# Editing a minibinder against an archaeal KaiC-like protein

The target is a KaiC-like domain-containing protein from a Desulfurococcaceae archaeon, possibly just one domain of it. Its site comprises an exposed strand, the following loop and a neighboring helix.

Target sequence: MRVISDLRELMEVVYGRDVVLVVISRTGVPEARVLQKTLRRIEEKSRGLVTTVMFLSEELKNDTVTISLFFKGVEVVRQDGIFGNEKKDYEALKWTISSVLNSRGVETPF

Starting 68-residue binder: QFLFDNIPLPKTFDEKDADLLKEEDGLKVYRIKIPYPEYGITLYINAFVEDGKLKFVNALPPLSEEDQ

The predicted pose of the binder on its target:
Amino acid sequence: MRVISDLRELMEVVYGRDVVLVVISRTGVPEARVLQKTLRRIEEKSRGLVTTVMFLSEELKNDTVTISLFFKGVEVVRQDGIFGNEKKDYEALKWTISSVLNSRGVETPF
Amino acid sequence: QFLFDNIPLPKTFDEKDADLLKEEDGLKVYRIKIPYPEYGITLYINAFVEDGKLKFVNALPPLSEEDQ
Repeated sequence: MRVISDLRELMEVVYGRDVVLVVISRTGVPEARVLQKTLRRIEEKSRGLVTTVMFLSEELKNDTVTISLFFKGVEVVRQDGIFGNEKKDYEALKWTISSVLNSRGVETPF
Repeated sequence: QFLFDNIPLPKTFDEKDADLLKEEDGLKVYRIKIPYPEYGITLYINAFVEDGKLKFVNALPPLSEEDQ
């Protein structure tokens, strides 16, 4: 999992990797802390297929958490909100990622 | 970019307008097709419902056969 706060650095990762999962949040949001563990699990269980990024921005105007999945530089999923539970959030993201990647001919190891 | 666009995702939906995709242990996942004419796009919305309450949604852009 990478922690990034510079938009240019984020775009370099998004365009430099095939599958990138990005969490967008302000610093200190409790849901973002749950997602740190969730993202580490996703990256581990995907065996490196999914690169995970925590994008922290002080310029966001609210405490909502946004998740985006990029496939070959194109945003193919956007999620507003989470359960707030590591196991439930992992299972929901795993289902969503697998559904989207499988529909594009990419096998997922989880 | 879609990532930074302010397309408002729904906070409620009518189950009669949605397809049930998954149901397991008190979790239901519905899919809804929502046009956004002011953005020139139609999105598929997955709605995650737990114990009768909408918890969150995610959206698929119309770039796949599932979105057309």

All structures here are computer models, and every effect on binding is predicted from them rather than measured. Each trial modifies the reference, the best design so far. Edits always name binder residues, and contacts numbered 70 or higher are the target's.

## Trial 1: N58→Q + P61→A

Binder N58 lies against target V77 and hydrogen-bonds to Q79 and T96, while P61 touches V76. The pair is predicted to improve binding and becomes the reference.

Q58 keeps both bonds and adds packing on T96. A61 gains a backbone hydrogen bond with V76, probably using the NH that proline lacks, which extends the pairing between binder and target strands. Either edit could be responsible.

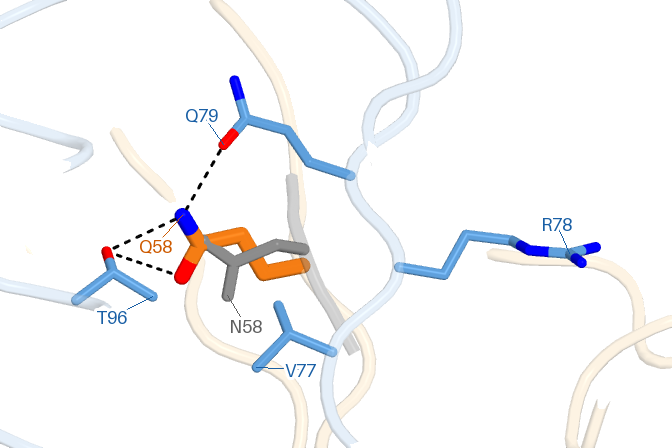
N58→Q near target V77, R78, Q79 and T96, with the old side chain gray, the new one orange and target residues blue. Dashes in these pictures mark polar contacts in a single prediction; the description keeps to bonds found in a majority of the models.

## Trial 2: L9→A + N46→D + L63→Y

Binder L9 grazes target D80, N46 grazes W95, and L63 rests on S103 and R104. The calculation disfavors this set.

A9 and D46 make no lasting contact, while Y63 reaches the same partners as leucine. Small peripheral losses may add up.

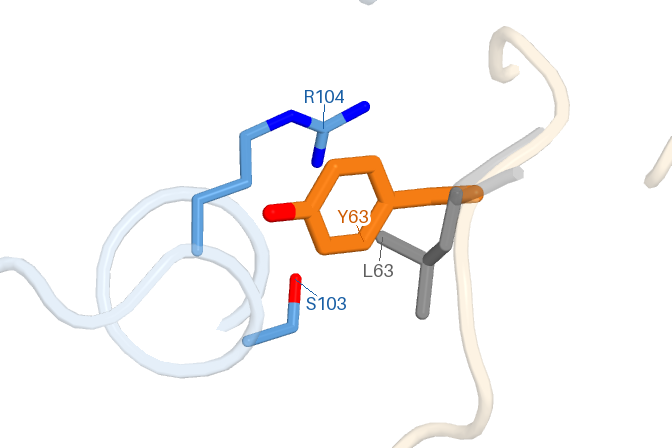
L63→Y beside target S103 and R104.

## Trial 3: L27→I + F48→L + F56→G

All three binder residues touch target F83. F48 also meets A92 and W95, and F56 covers Q79, G81 and I82. The combination is computed to be favorable and is carried forward.

I27 adds K88, E91 and A92, L48 sits against Q79 and F83, and G56 only brushes D80 and G81. Binder K55 gains a backbone bond with I82. Removing two bulky rings may let the chains settle closer.

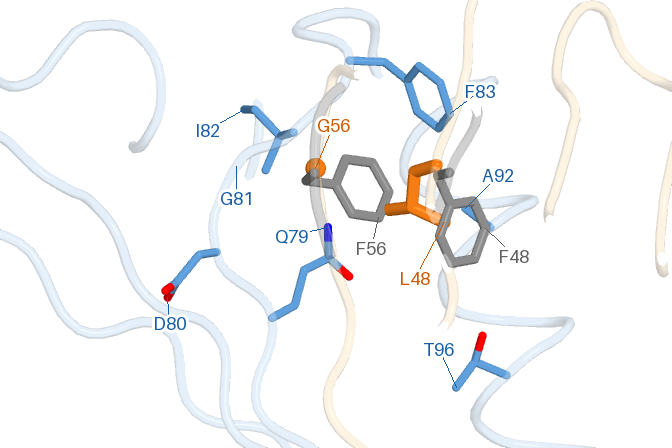
F56→G and F48→L among target Q79 to F83, A92 and T96.

## Trial 4: K22→Y + A47→I + E50→V

Binder K22 leans on target W95, A47 has no stable contact, and E50 touches F83 while forming a salt bridge with K88. These edits are predicted to impair binding severely.

Y22 hydrogen-bonds to K88 instead of touching W95, which binder L21 also leaves. V50 retains only F83, and I47 touches nothing. Binder E24 now pairs with K88, apparently without making up for the losses.

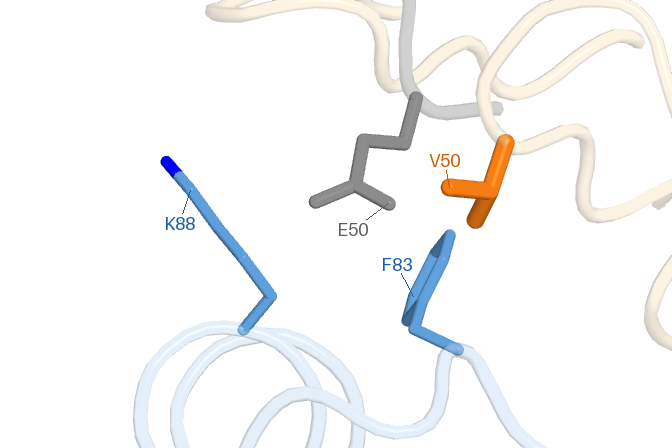
E50→V with target F83 and K88.

## Trial 5: Y39→P + E50→F + A59→V

Binder Y39 makes no steady contact, E50 pairs with target K88, and A59 bonds to R78 through its backbone. The result is computed to be unfavorable.

P39 stays off the target and V59 preserves the backbone bond. F50 packs on F83 and K88 but cannot form a salt bridge, one plausible cost.

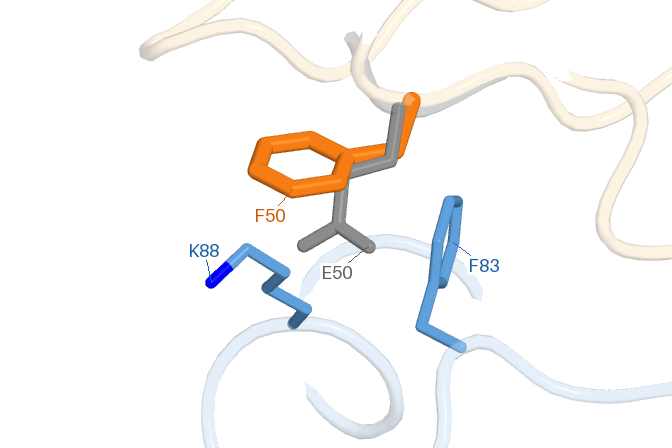
E50→F next to target F83 and K88.

## Trial 6: K22→Y + I27→F + L60→N

Binder K22 contacts target W95, I27 nestles among F83, K88, E91 and A92, and L60 covers V77. Together the edits are predicted to be harmful.

Y22 and F27 keep their partners, but N60 only skims V76, V77 and V100. A polar amide probably suits this valine-rich patch poorly.

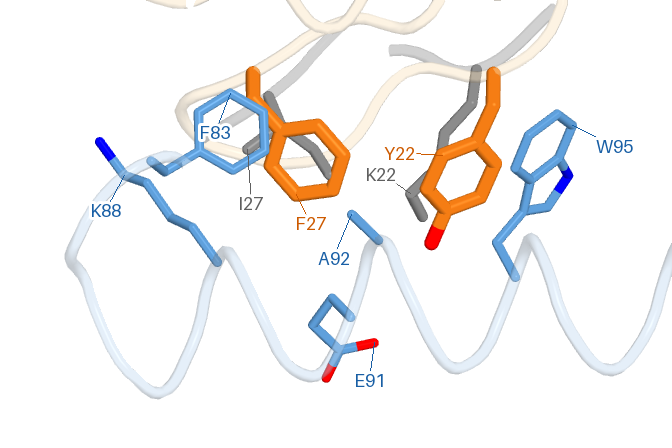
I27→F and K22→Y with target F83, K88, E91, A92 and W95.

## Trial 7: L21→F + I27→E + N46→V

Binder L21 rests on target W95, I27 lies between F83 and the helix, and N46 brushes W95 and T96. The calculation strongly disfavors the set.

No reliable binding arrangement emerges. Glutamate at 27 would put a charge against F83 and near acidic E91, though the other edits may contribute.

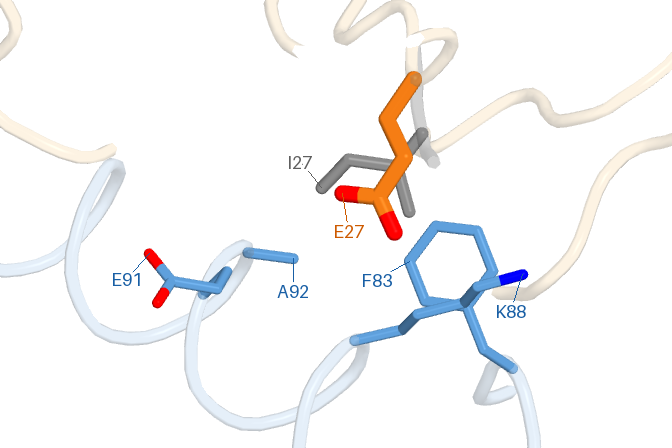
I27→E superposed on the reference pose, with target F83, K88, E91 and A92.

## Trial 8: G56→N

Binder G56 lightly touches target D80 and G81. This single edit is predicted to be very harmful.

The model cannot place the binder with confidence. Size alone is a weak explanation, since phenylalanine fitted here earlier. More likely, the repacked interface cannot accommodate a polar amide in largely nonpolar surroundings.

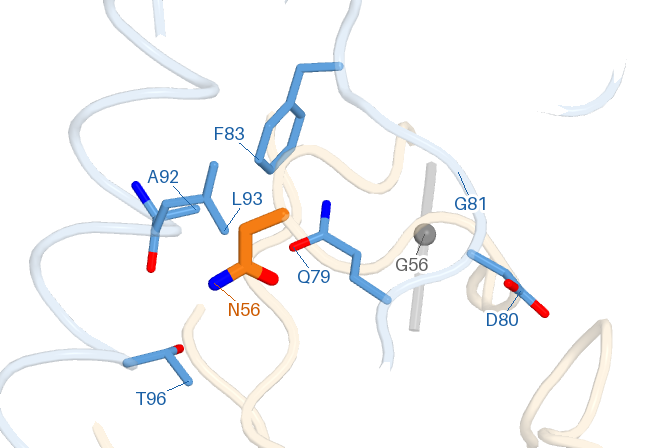
G56→N superposed on the reference pose, with target Q79, D80, G81, F83, A92, L93 and T96.

## Trial 9: K22→Y + E50→V

Binder K22 touches target W95, and E50 holds the salt bridge to K88. The pair is computed to be highly unfavorable.

As in trial 4, Y22 turns to K88, V50 keeps only F83, and L21 leaves W95. The predicted damage therefore does not require A47→I.

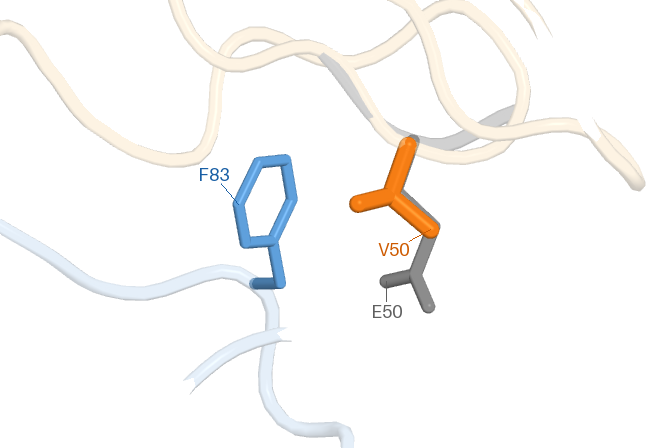
E50→V near target F83, with the reference superposed on the variant's pose.

## Trial 10: D25→G + I27→V + A59→G

Binder D25 sits against like-charged target E91, I27 packs around F83, and A59 pairs with R78. A large impairment of binding is predicted.

The binder adopts another pose: G25 and V27 lose contact, and the G59 backbone bonds to S103. Glycine may loosen the pairing strand while the shorter valine weakens the packing.

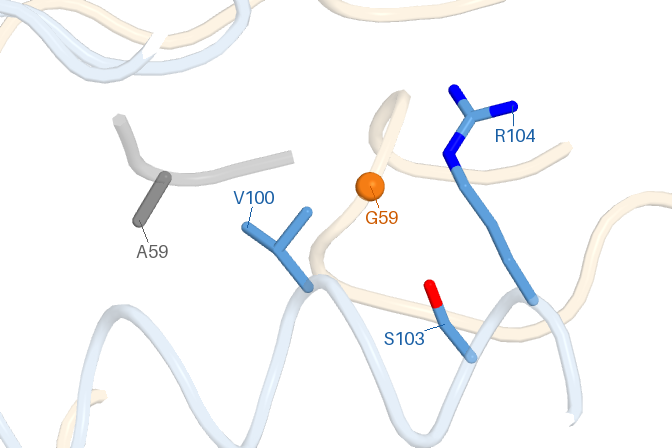
A59→G near target V100, S103 and R104, with the reference superposed on the variant's pose.

## Trial 11: Q58→Y

Binder Q58 hydrogen-bonds to target Q79 and T96. Its replacement is heavily disfavored by the calculation.

No dependable pose is found. Asparagine and glutamine both make these bonds, whereas a rigid tyrosine ring probably cannot fit between strand and helix to do so.

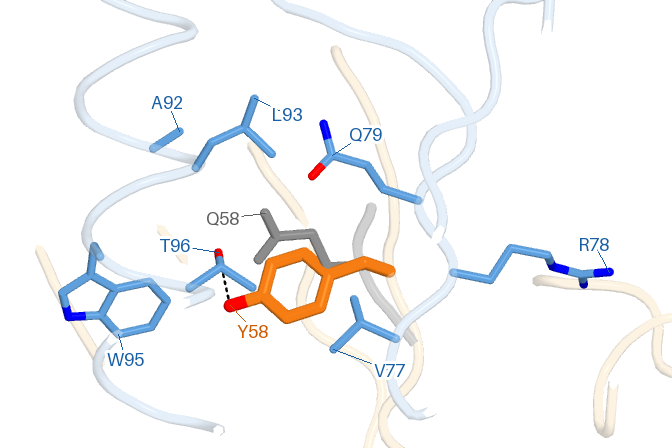
Q58→Y among target V77, R78, Q79, A92, L93, W95 and T96.

## Trial 12: R31→K + K55→F

Binder R31 grazes target W95 and S99, while K55 touches F83 and bonds to the I82 backbone. The edits are predicted to impair binding sharply.

The binder shifts, and neither new residue holds a contact. Losing that end of the strand pairing may matter, though the contacts do not show why it slips.

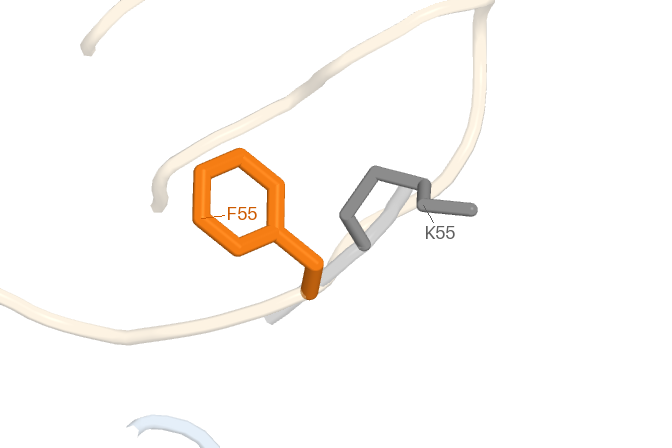
K55→F, with the reference superposed on the variant's pose and no target residue near enough to draw.

## Trial 13: F4→L

Binder F4, in the N-terminal loop, lies along target E75 to R78. The edit is predicted to be harmless but brings no gain, so F4 stays.

L4 makes no persistent contact, suggesting that the ring's packing contributes little.

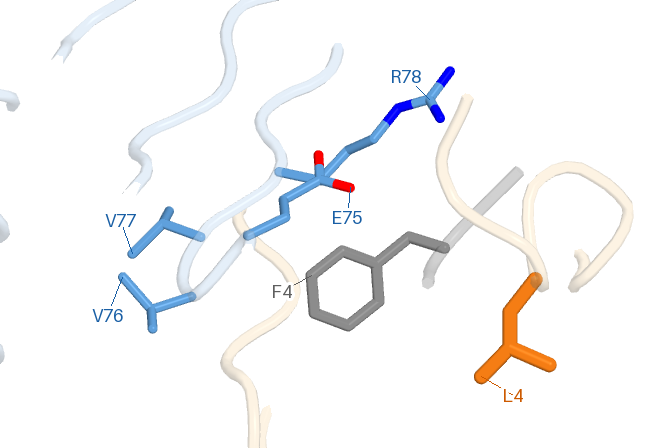
F4→L alongside target E75, V76, V77 and R78.

## Trial 14: V49→I

Binder V49 has only marginal contact with target F83. Computed binding is essentially unchanged, and the reference stands.

I49 is just as marginal, so the extra carbon probably finds nothing to fill.

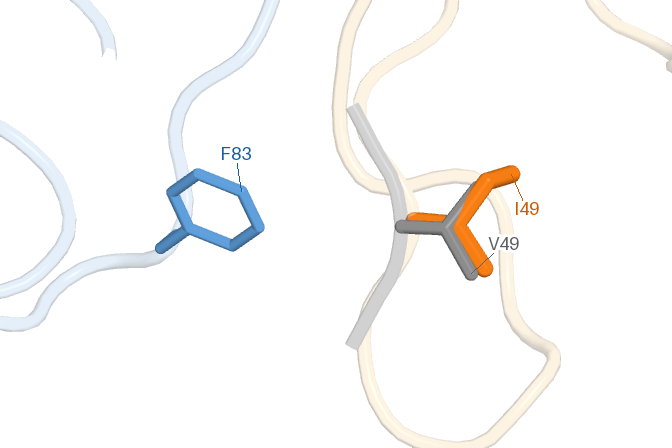
V49→I near target F83.

## Trial 15: I34→K

Binder I34, in the second strand, has no steady contact with the target. The edit is predicted to be helpful and joins the reference.

K34 has none either, so contacts do not explain the gain. An effect on the binder's own fold or charge is possible.

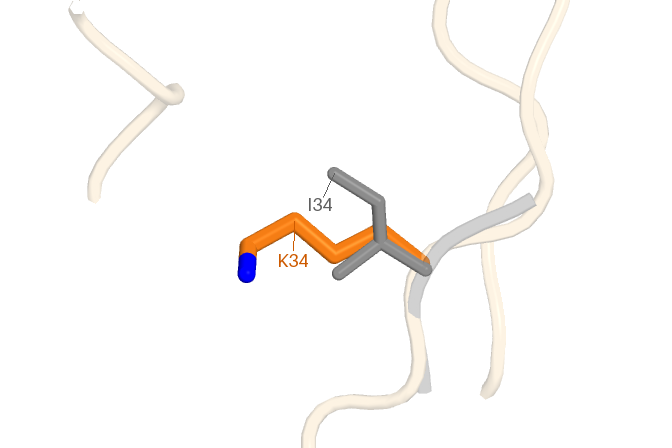
I34→K, with no target residue near enough to draw.

## Trial 16: E50→V

Binder E50 packs on target F83 and K88, pairing its charge with the lysine. This edit alone is computed to be unfavorable.

V50 touches both residues but loses the salt bridge, and binder I27 slips off A92. As with phenylalanine, nonpolar contact seems a poor substitute for the charge pair.

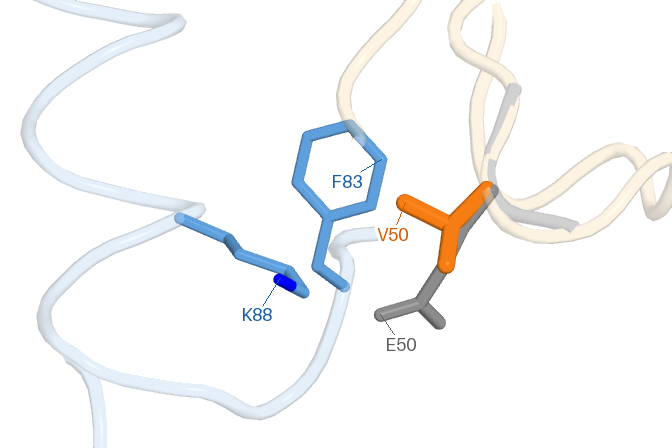
E50→V against target F83 and K88.

## Trial 17: K22→Y + E24→K

Binder K22 rests on target W95, and E24 has no regular partner. The pair is predicted to be about neutral and is not kept.

Y22 stays on W95 and hydrogen-bonds to E91. K24 forms a salt bridge with E91 but approaches target K94, whose repulsion may cancel the benefit. Tyrosine at 22 thus appears tolerable here, with E50 present.

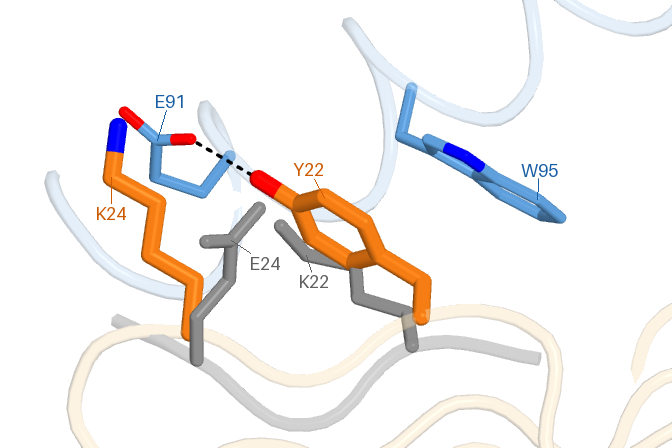
K22→Y and E24→K with target E91 and W95.

## Trial 18: A59→I + L60→F + L63→M

Binder A59 pairs with target R78, L60 touches V77, and L63 meets S103 and R104. The calculation disfavors the trio.

I59 keeps the backbone bond and F60 adds T96 and V100, but M63 merely brushes R104. Weaker packing at 63 or crowding by the larger residues could outweigh the added contacts.

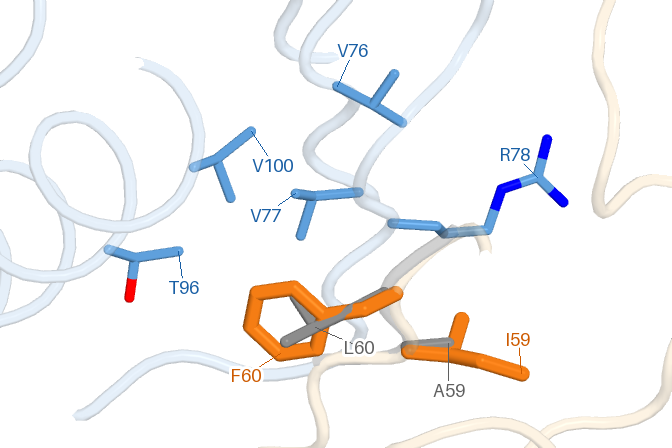
L60→F and A59→I with target V76, V77, R78, T96 and V100.

## What the predictions favor

The best design comes from trial 15 and carries L27→I + I34→K + F48→L + F56→G + N58→Q + P61→A. Its modelled interface is confident, and it is predicted to bind far better than the starting binder.

Final sequence: QFLFDNIPLPKTFDEKDADLLKEEDGIKVYRIKKPYPEYGITLYINALVEDGKLKGVQALAPLSEEDQ

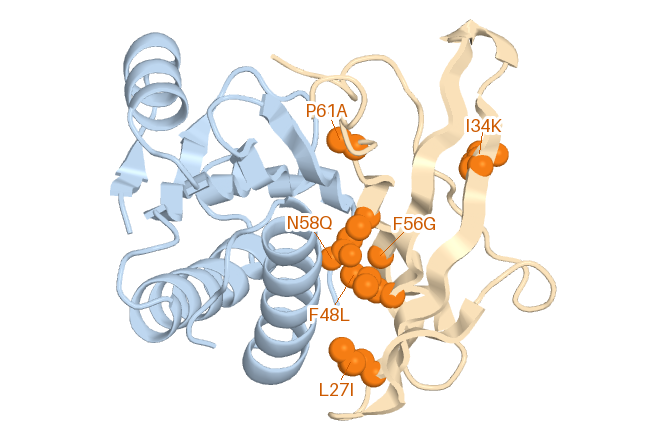
The final complex, with the target pale blue, the binder pale orange and side chains that differ from the start as orange spheres.

The predictions favor a binder strand whose backbone pairs with the target's exposed edge: binder 55, 57, 59 and 61 bond to target I82, D80, R78 and V76. Position 61 needs a free NH for this, and 58 suits an amide that reaches Q79 and T96.

Around the strand, the best model places aliphatic I27 and L48 on target F83, with glycine at 56. Binder L21, K22 and V29 cover W95, L60 covers V77, and L63 meets S103 and R104. An acid at 50 is preferred opposite K88, while lysine at 34 is favored without any steady contact.

The clearest things to avoid are asparagine at 56, tyrosine at 58 and nonpolar replacements for E50. Charge at 27, glycine at 59, phenylalanine at 55 and a polar residue at 60 are also suspect, though they appear only alongside other edits.